The site on magnesium-dependent phosphatase-1 from Chaetoceros tenuissimus posed a mixed chemical problem. Aromatic and aliphatic side chains lay among exposed carboxylates, so a binder had to cover a greasy patch while accommodating the charges around it.

Target sequence: MSRNKQPELRLAVFDLDTTIWYPEMYQLYYPVQQITCKETKKQKIVDGAKQEVNIFNGACHALCHIKELNTDYGMDIEVAVASRTDEPEWAHTCMEWLQIKNKMTLKEIIDHVEIEETDKKHHFRNLKKKTKLDYEEMVFFDNEWRNIKSVRELGVKCIYTPDGMEKQHWYEALELFGLGHFCDDGEERKID

Starting binder, 64 residues: MKSSSSSEEERRLKKIRRQVFRELRSLLDTEEYSGLSRAEILALYRRMLAEAIERDRAKRAAAQ

A model of the two together, with the target as the first chain:
Amino acid sequence: MSRNKQPELRLAVFDLDTTIWYPEMYQLYYPVQQITCKETKKQKIVDGAKQEVNIFNGACHALCHIKELNTDYGMDIEVAVASRTDEPEWAHTCMEWLQIKNKMTLKEIIDHVEIEETDKKHHFRNLKKKTKLDYEEMVFFDNEWRNIKSVRELGVKCIYTPDGMEKQHWYEALELFGLGHFCDDGEERKID
Amino acid sequence: MKSSSSSEEERRLKKIRRQVFRELRSLLDTEEYSGLSRAEILALYRRMLAEAIERDRAKRAAAQ
């Protein structure tokens, strides 16, 4: 009787600290600087204690793949961040400087930024208002179980990433939305 | 009450792309299309999309 009408994936929402990047923003020391590595020409973000801020490989993969799906198939998947960080200036700086691919910054791929020190249901209510999307059209990645537990009550599909985002988390999200054919299991990984 | 012609055309194309994508997903579940590489899937999608756009254009021209 039921129509096999699976919600479309329209919004992918990411936590920042220990989901997209490491270390956590509150662990950084002034000043935070962008430095060009002489050997690779790659930009690096380094704090006053020489800690390096890096994107998890799985997060980079997911964001690049969203761009590919949108470009190739017109899927119109938007990207948002939902963070509770108490260092919003550092978070914005890192989003402006960190690159995922071909000199594309996190800020260039992210359509919506929600940073507020409150329960993440608030972030998602704002995102729903901004995007006009249903919660069932959203997926959420977060390394903290309390956020997963809270946000899933809204009807958002949630994926727990306790050690940062990995490729398998993105593929799990694709499977939840009936997009398993687009998982990268049949394509060889290339070194660039 | 029409929005601008350009805006209406964009919404129509978006609808067509989504419908073609749904058809593609259905084909990929069949035995005939189950072994395609990602490059082959993309080529198939582009061909289906071009045909759908042409069918829509012809349909609208006939309705004039």

All structures and outcomes here were computed, and none was confirmed by experiment. The binder approached with two helices. Helix 1 ran across the target's Tyr73, Met75, Leu179, His181 and Phe182, while helix 2 met Asp72, Tyr73 and nearby acids. Edits are always in the binder. Each candidate was made from, and compared with, the best design so far, called the reference.

## Candidate 1

As I read the prediction, Arg38→Ala was a loss for binding. On helix 2, Arg38 had formed salt bridges with the target's Glu68, Asp184 and Glu187. Alanine only grazed target Tyr73, so the loss probably came from leaving that acidic cluster without a positive partner.

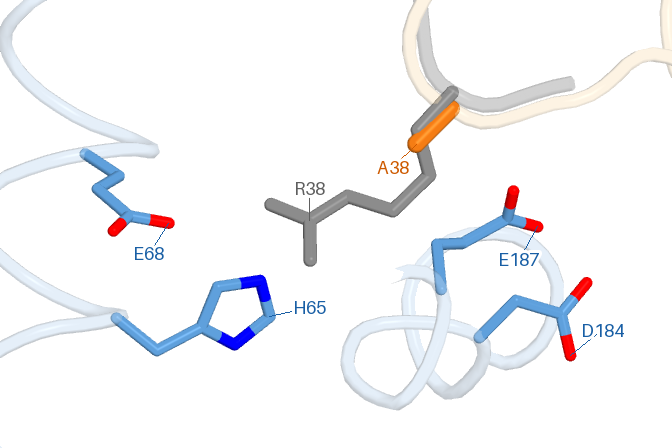
Arg38→Ala near target His65, Glu68, Asp184 and Glu187, with the old side chain gray, the new one orange and target residues blue. In every panel, a dashed line is a polar contact in that particular model; the text follows the consensus of the predictions, so the two can differ.

## Candidate 2

With Leu28→Asn, predicted engagement with the target faded sharply. Leu28, on helix 1, had rested against the ring of target His181. The variant could not be placed reliably, so its contacts were unknown, but a short polar amide was plausibly a poor substitute for that nonpolar surface.

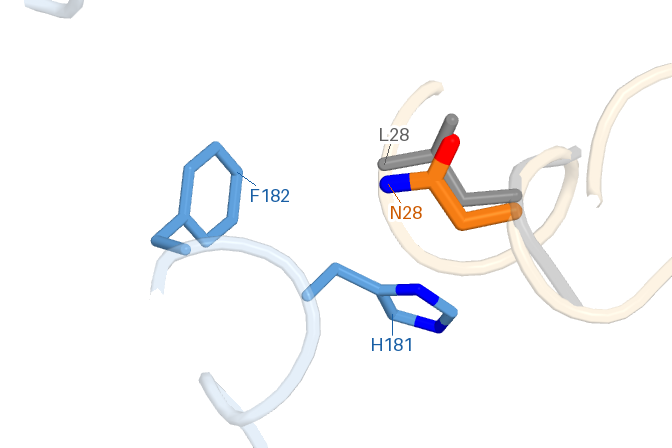
Leu28→Asn laid onto the reference pose, beside target His181 and Phe182.

## Candidate 3

In the Leu28→Phe variant, the modelled bond with the target was weaker than in the reference. Phenylalanine reached target Phe182 as well as His181, and binder Arg17 picked up contacts with target Thr71 and Gly74. However, binder Asp29 lost its hydrogen bond to His181, suggesting that the larger ring disturbed its neighbor.

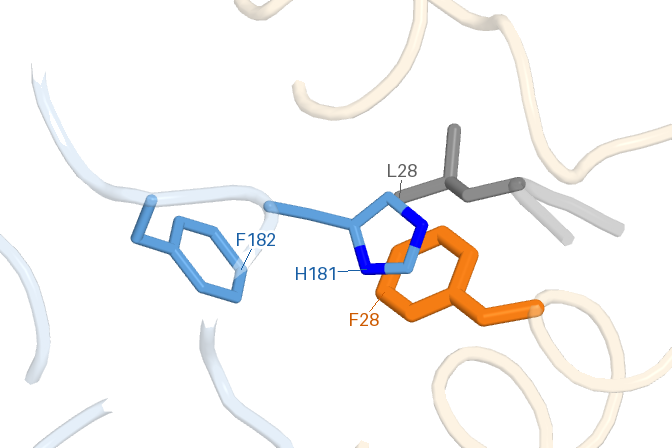
Leu28→Phe with target His181 and Phe182.

## Candidate 4

The Asp29→Ser variant was predicted to engage the target less strongly than the reference did. The helix 1 carboxylate had hydrogen-bonded to target His181, which the shorter serine hardly reached. New packing of binder Lys14 on target Asp76, and binder Arg22 on target Glu8, apparently did not compensate.

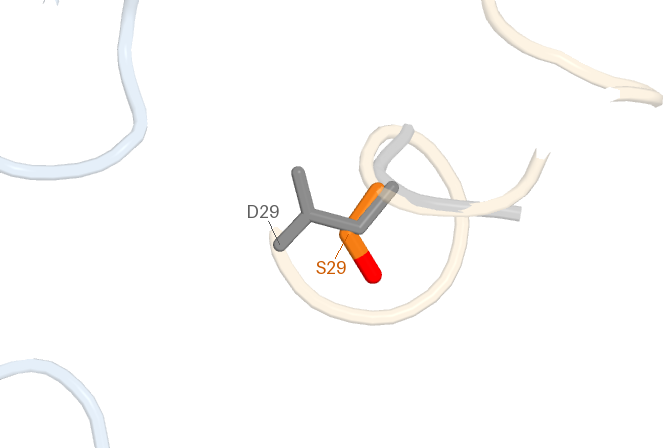
Asp29→Ser, with the old binder laid onto the new pose and no target residue close enough to draw.

## Candidate 5

The computed verdict on Arg25→Val + Ile41→Arg was improved binding. On helix 1, Arg25 had hydrogen-bonded to the backbone of target Gly178, whereas valine sat lightly against Gly178, Leu179 and Phe182. On helix 2, position 41 traded packing on target Tyr73 for a salt bridge with Asp185 and a hydrogen bond to the His181 backbone. Binder Arg38 also gained a bridge to Asp185.

Moving positive charge away from the greasy patch and toward the acids made chemical sense, although neither edit was tested alone. Both were carried into the new reference.

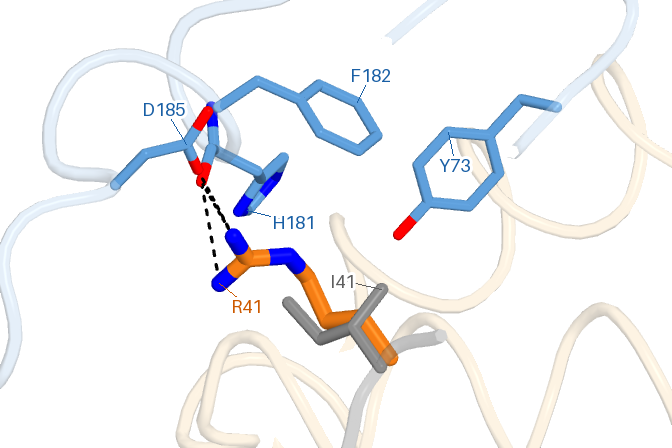
Ile41→Arg with target Tyr73, His181, Phe182 and Asp185.

## Candidate 6

By my reading of the model, Phe21→Pro + Asp29→Tyr was a large loss for binding. Phe21, on helix 1, had covered target Tyr73, Met75, Leu179 and Phe182, while Asp29 held His181. No dependable complex emerged. Proline may have distorted the helix, and tyrosine removed the carboxylate, but their effects could not be separated.

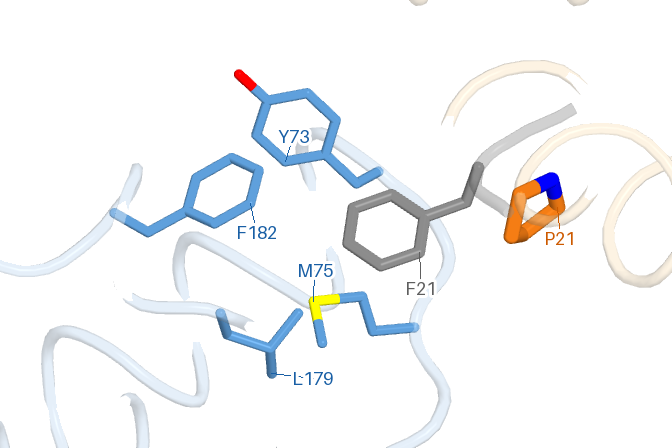
Phe21→Pro laid onto the reference pose, among target Tyr73, Met75, Leu179 and Phe182.

## Candidate 7

For Val25→Ala + Tyr45→Leu, expected engagement fell steeply. Val25 had made only light contact, but Tyr45, on helix 2, had both packed against target Tyr73 and hydrogen-bonded to its backbone. Leucine has neither ring nor hydroxyl, making it the likelier cause. That remained an inference, since the edits came together and the binder's position was unresolved.

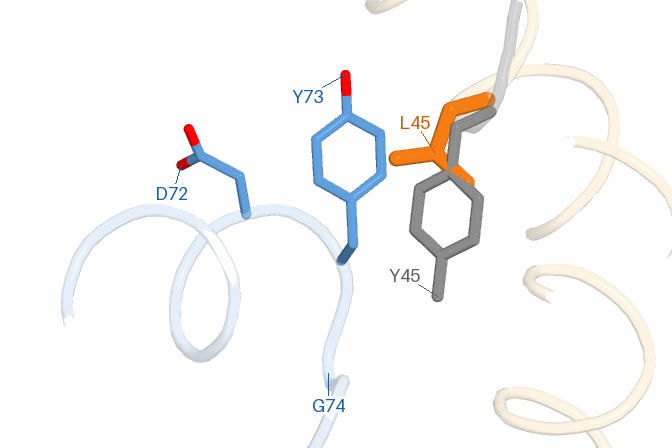
Tyr45→Leu laid onto the reference pose, near target Asp72, Tyr73 and Gly74.

## Candidate 8

With Phe21→Leu + Tyr45→Leu, the predicted bond was much weaker than in the reference. Both original rings had touched target Tyr73, and without them the model found no convincing arrangement. Sharing Tyr45→Leu with the previous candidate strengthened the suspicion about position 45 and left the role of position 21 open.

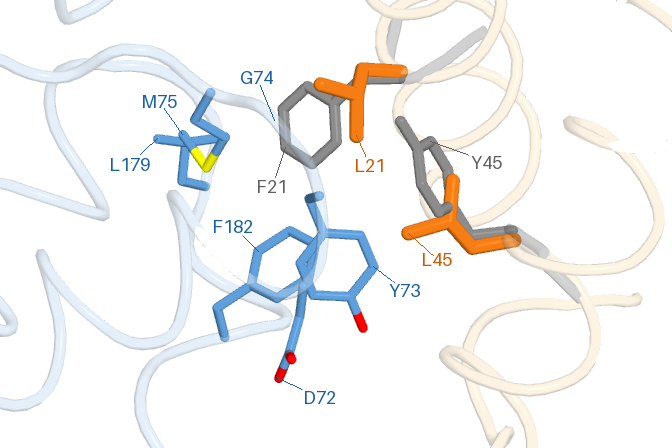
Phe21→Leu + Tyr45→Leu laid onto the reference pose, with target Asp72, Tyr73, Gly74, Met75, Leu179 and Phe182.

## Candidate 9

The Leu42→His variant engaged the target less strongly than the reference in the model. Leu42, on helix 2, had packed against target Asp72 and Tyr73, with a backbone hydrogen bond to Tyr73. Histidine kept the packing and bonded instead to the Asp72 backbone, while binder Arg18 gained a salt bridge with target Glu8. These contacts did not explain the decline, though burying a polar ring may have been costly.

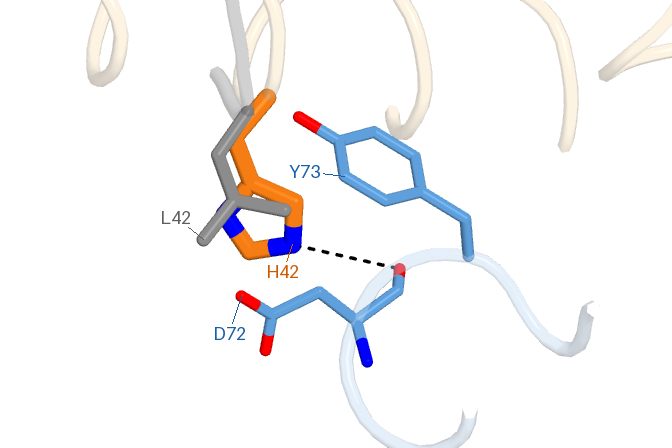
Leu42→His against target Asp72 and Tyr73.

## Candidate 10

The predicted verdict on Arg38→Ala, now in the updated reference, was essentially unchanged binding. Salt bridges to target Glu68 and Asp185 disappeared, as did a backbone hydrogen bond between binder Leu28 and target His181. The same edit had hurt in the starting design, so perhaps Arg41 now supplied enough positive charge near the acids. The reference kept Arg38.

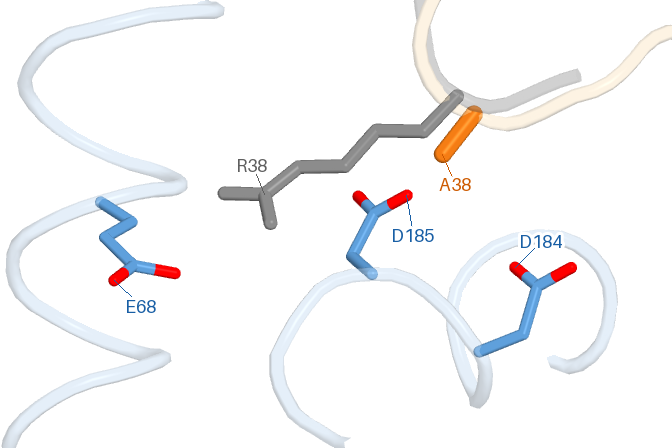
Arg38→Ala near target Glu68, Asp184 and Asp185.

## Candidate 11

Leu28→Phe, also revisited, looked to me like a predicted loss for binding. Leucine now touched both target His181 and Phe182, so the ring added no new partner. The backbone hydrogen bond from position 28 to His181 vanished, and binder Asp29 again lost its own bond to that histidine. Extra bulk seemed to compromise the polar contacts here.

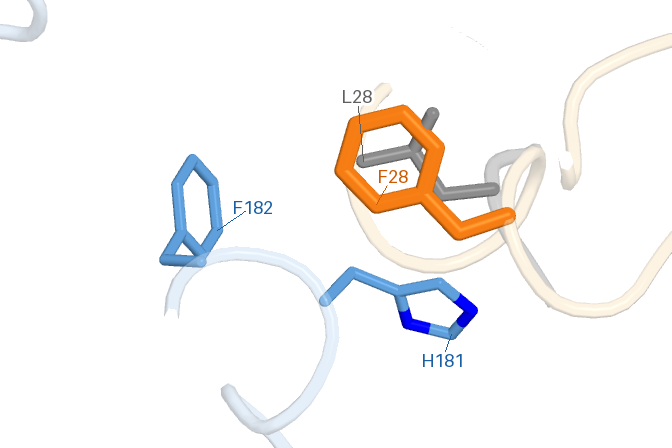
Leu28→Phe beside target His181 and Phe182.

## Candidate 12

With Phe21→Ile + Asp29→Glu, computed engagement remained about steady. Isoleucine kept target Tyr73 and Met75 but gave up Leu179 and Phe182, and glutamate only brushed target His181 and Arg3. Binder Arg41 gained contacts with Tyr73 and Phe182, while binder Leu28 left Phe182. Gains and losses may have cancelled, but the ring at position 21 appeared dispensable. Neither edit was kept.

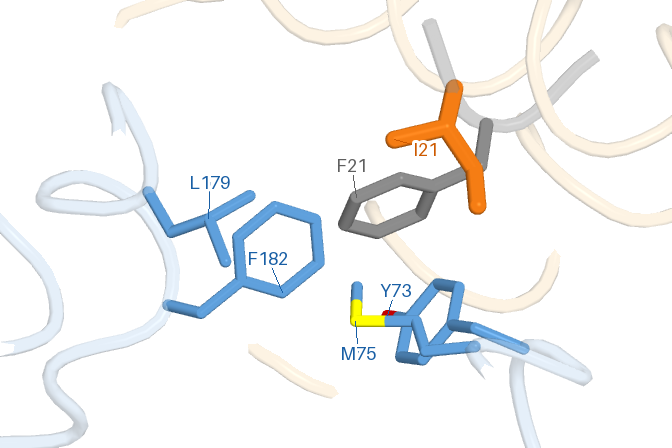
Phe21→Ile among target Tyr73, Met75, Leu179 and Phe182.

## Candidate 13

In the Leu24→Phe + Tyr45→Arg variant, the expected bond was far weaker than in the reference. Leu24, on helix 1, and Tyr45 had both leaned on target Tyr73. No trustworthy pose was obtained. Crowding at position 24, or replacing an aromatic ring with a flexible cation at 45, could each have spoiled that fit.

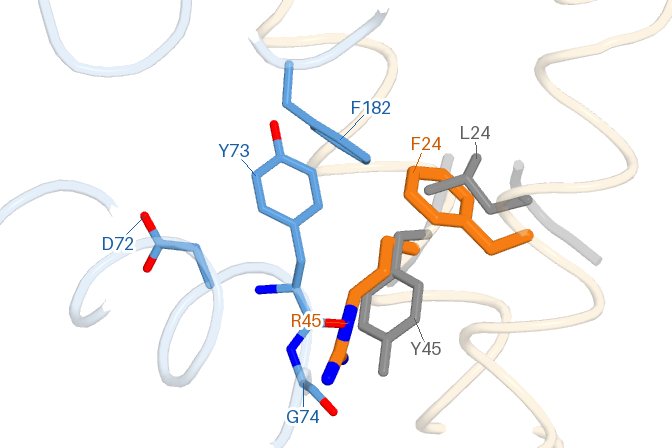
Leu24→Phe + Tyr45→Arg with target Asp72, Tyr73, Gly74 and Phe182.

## Candidate 14

The Val25→Ile variant was modelled as engaging the target about as strongly as the reference did. The longer side chain packed against target His181 and Phe182. Meanwhile, binder Leu28 lost its Phe182 contact and its backbone bond to His181, and binder Arg38 lost its bridge to target Asp185. The added packing seemed to be offset elsewhere, and valine stayed.

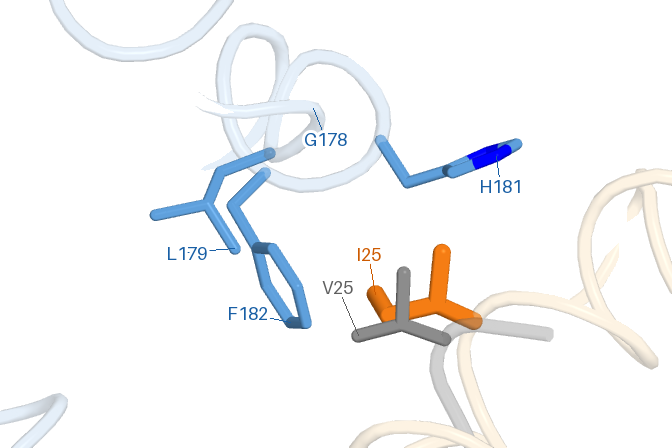
Val25→Ile near target Gly178, Leu179, His181 and Phe182.

## Candidate 15

The computed verdict on Phe21→Ala was greatly improved binding. Phenylalanine had spanned target Tyr73, Met75, Leu179 and Phe182, whereas alanine merely skimmed Tyr73 and Met75. One helical turn away, binder Arg18 gained a salt bridge with target Glu8 and packing against Met75 and Asp76.

The ring may have been propping helix 1 away from a better fit, with isoleucine still too bulky to give the same benefit. A well-connected side chain had thus not necessarily been a helpful one. Ala21 was carried into the new reference.

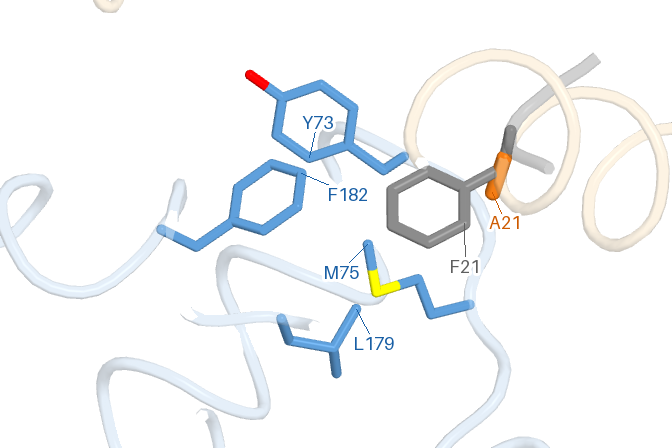
Phe21→Ala with target Tyr73, Met75, Leu179 and Phe182.

## Candidate 16

As I saw the prediction, Arg41→Phe + Leu42→Val was a severe loss for binding. Arg41 had been bridging target Asp184 and Asp185, and Leu42 had covered Asp72 and Tyr73. The binder's placement became uncertain. Phenylalanine cannot pair with carboxylates, and valine is shorter and less suited to a helix, so either could have contributed.

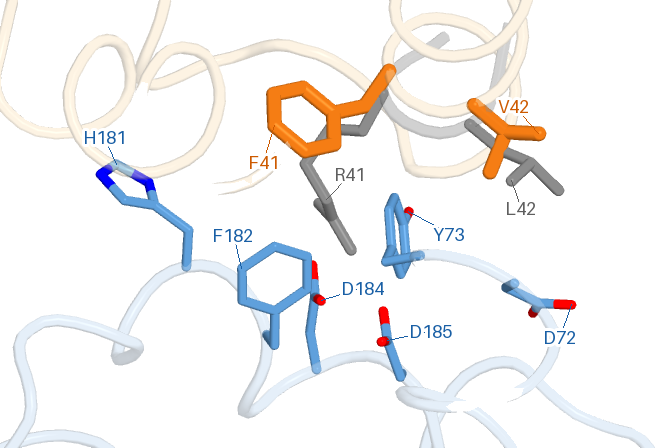
Arg41→Phe + Leu42→Val laid onto the reference pose, with target Asp72, Tyr73, His181, Phe182, Asp184 and Asp185.

## Candidate 17

With Arg17→Lys + Tyr45→Val, predicted engagement dropped markedly. On helix 1, lysine preserved arginine's contact with target Gly74. Valine still touched target Tyr73 but lost the hydrogen bond to its backbone and the packing on Asp72. Binder Arg18 also left target Met75, while binder Leu24 reached Phe182. The contacts pointed mainly to position 45, without isolating it.

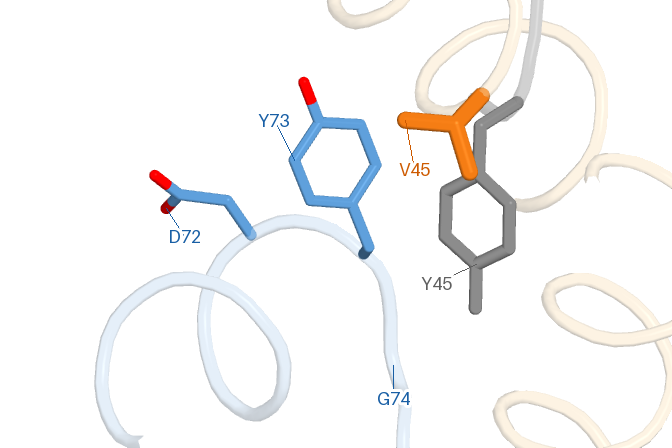
Tyr45→Val beside target Asp72, Tyr73 and Gly74.

## What the predictions favored

The best design was candidate 15, carrying Phe21→Ala + Arg25→Val + Ile41→Arg. Its interface was modelled with confidence, and its predicted binding was far better than that of the start.

Final binder: MKSSSSSEEERRLKKIRRQVARELVSLLDTEEYSGLSRAERLALYRRMLAEAIERDRAKRAAAQ

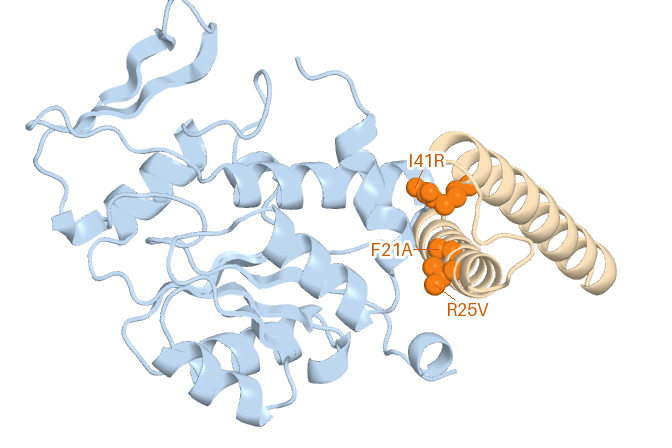
The final complex, with the target pale blue, the binder pale orange and the side chains changed from the start as orange spheres.

The predictions favored a close fit around target Tyr73, supplied by the binder's Leu24, Leu42 and Tyr45. Position 45 appeared to need tyrosine's ring and hydrogen bond: every candidate replacing it fared far worse, although each carried a second edit. At target His181 and Phe182, the models preferred leucine at binder position 28, with aspartate at 29 to bond the histidine. Position 21 was best kept small, and either valine or isoleucine served at 25.

Around this patch, the predictions favored positive side chains facing the target's acids. Binder Arg38 and Arg41 met Glu68, Asp184 and Asp185, with Arg38 less important in a design containing Arg41. Binder Arg18 and Arg22 met target Glu8, though neither was edited. The models argued against a bulky ring at binder positions 21 or 28, polar replacements for the leucines at 28 and 42, shortening Asp29 to serine, and leaving the acidic cluster without an arginine.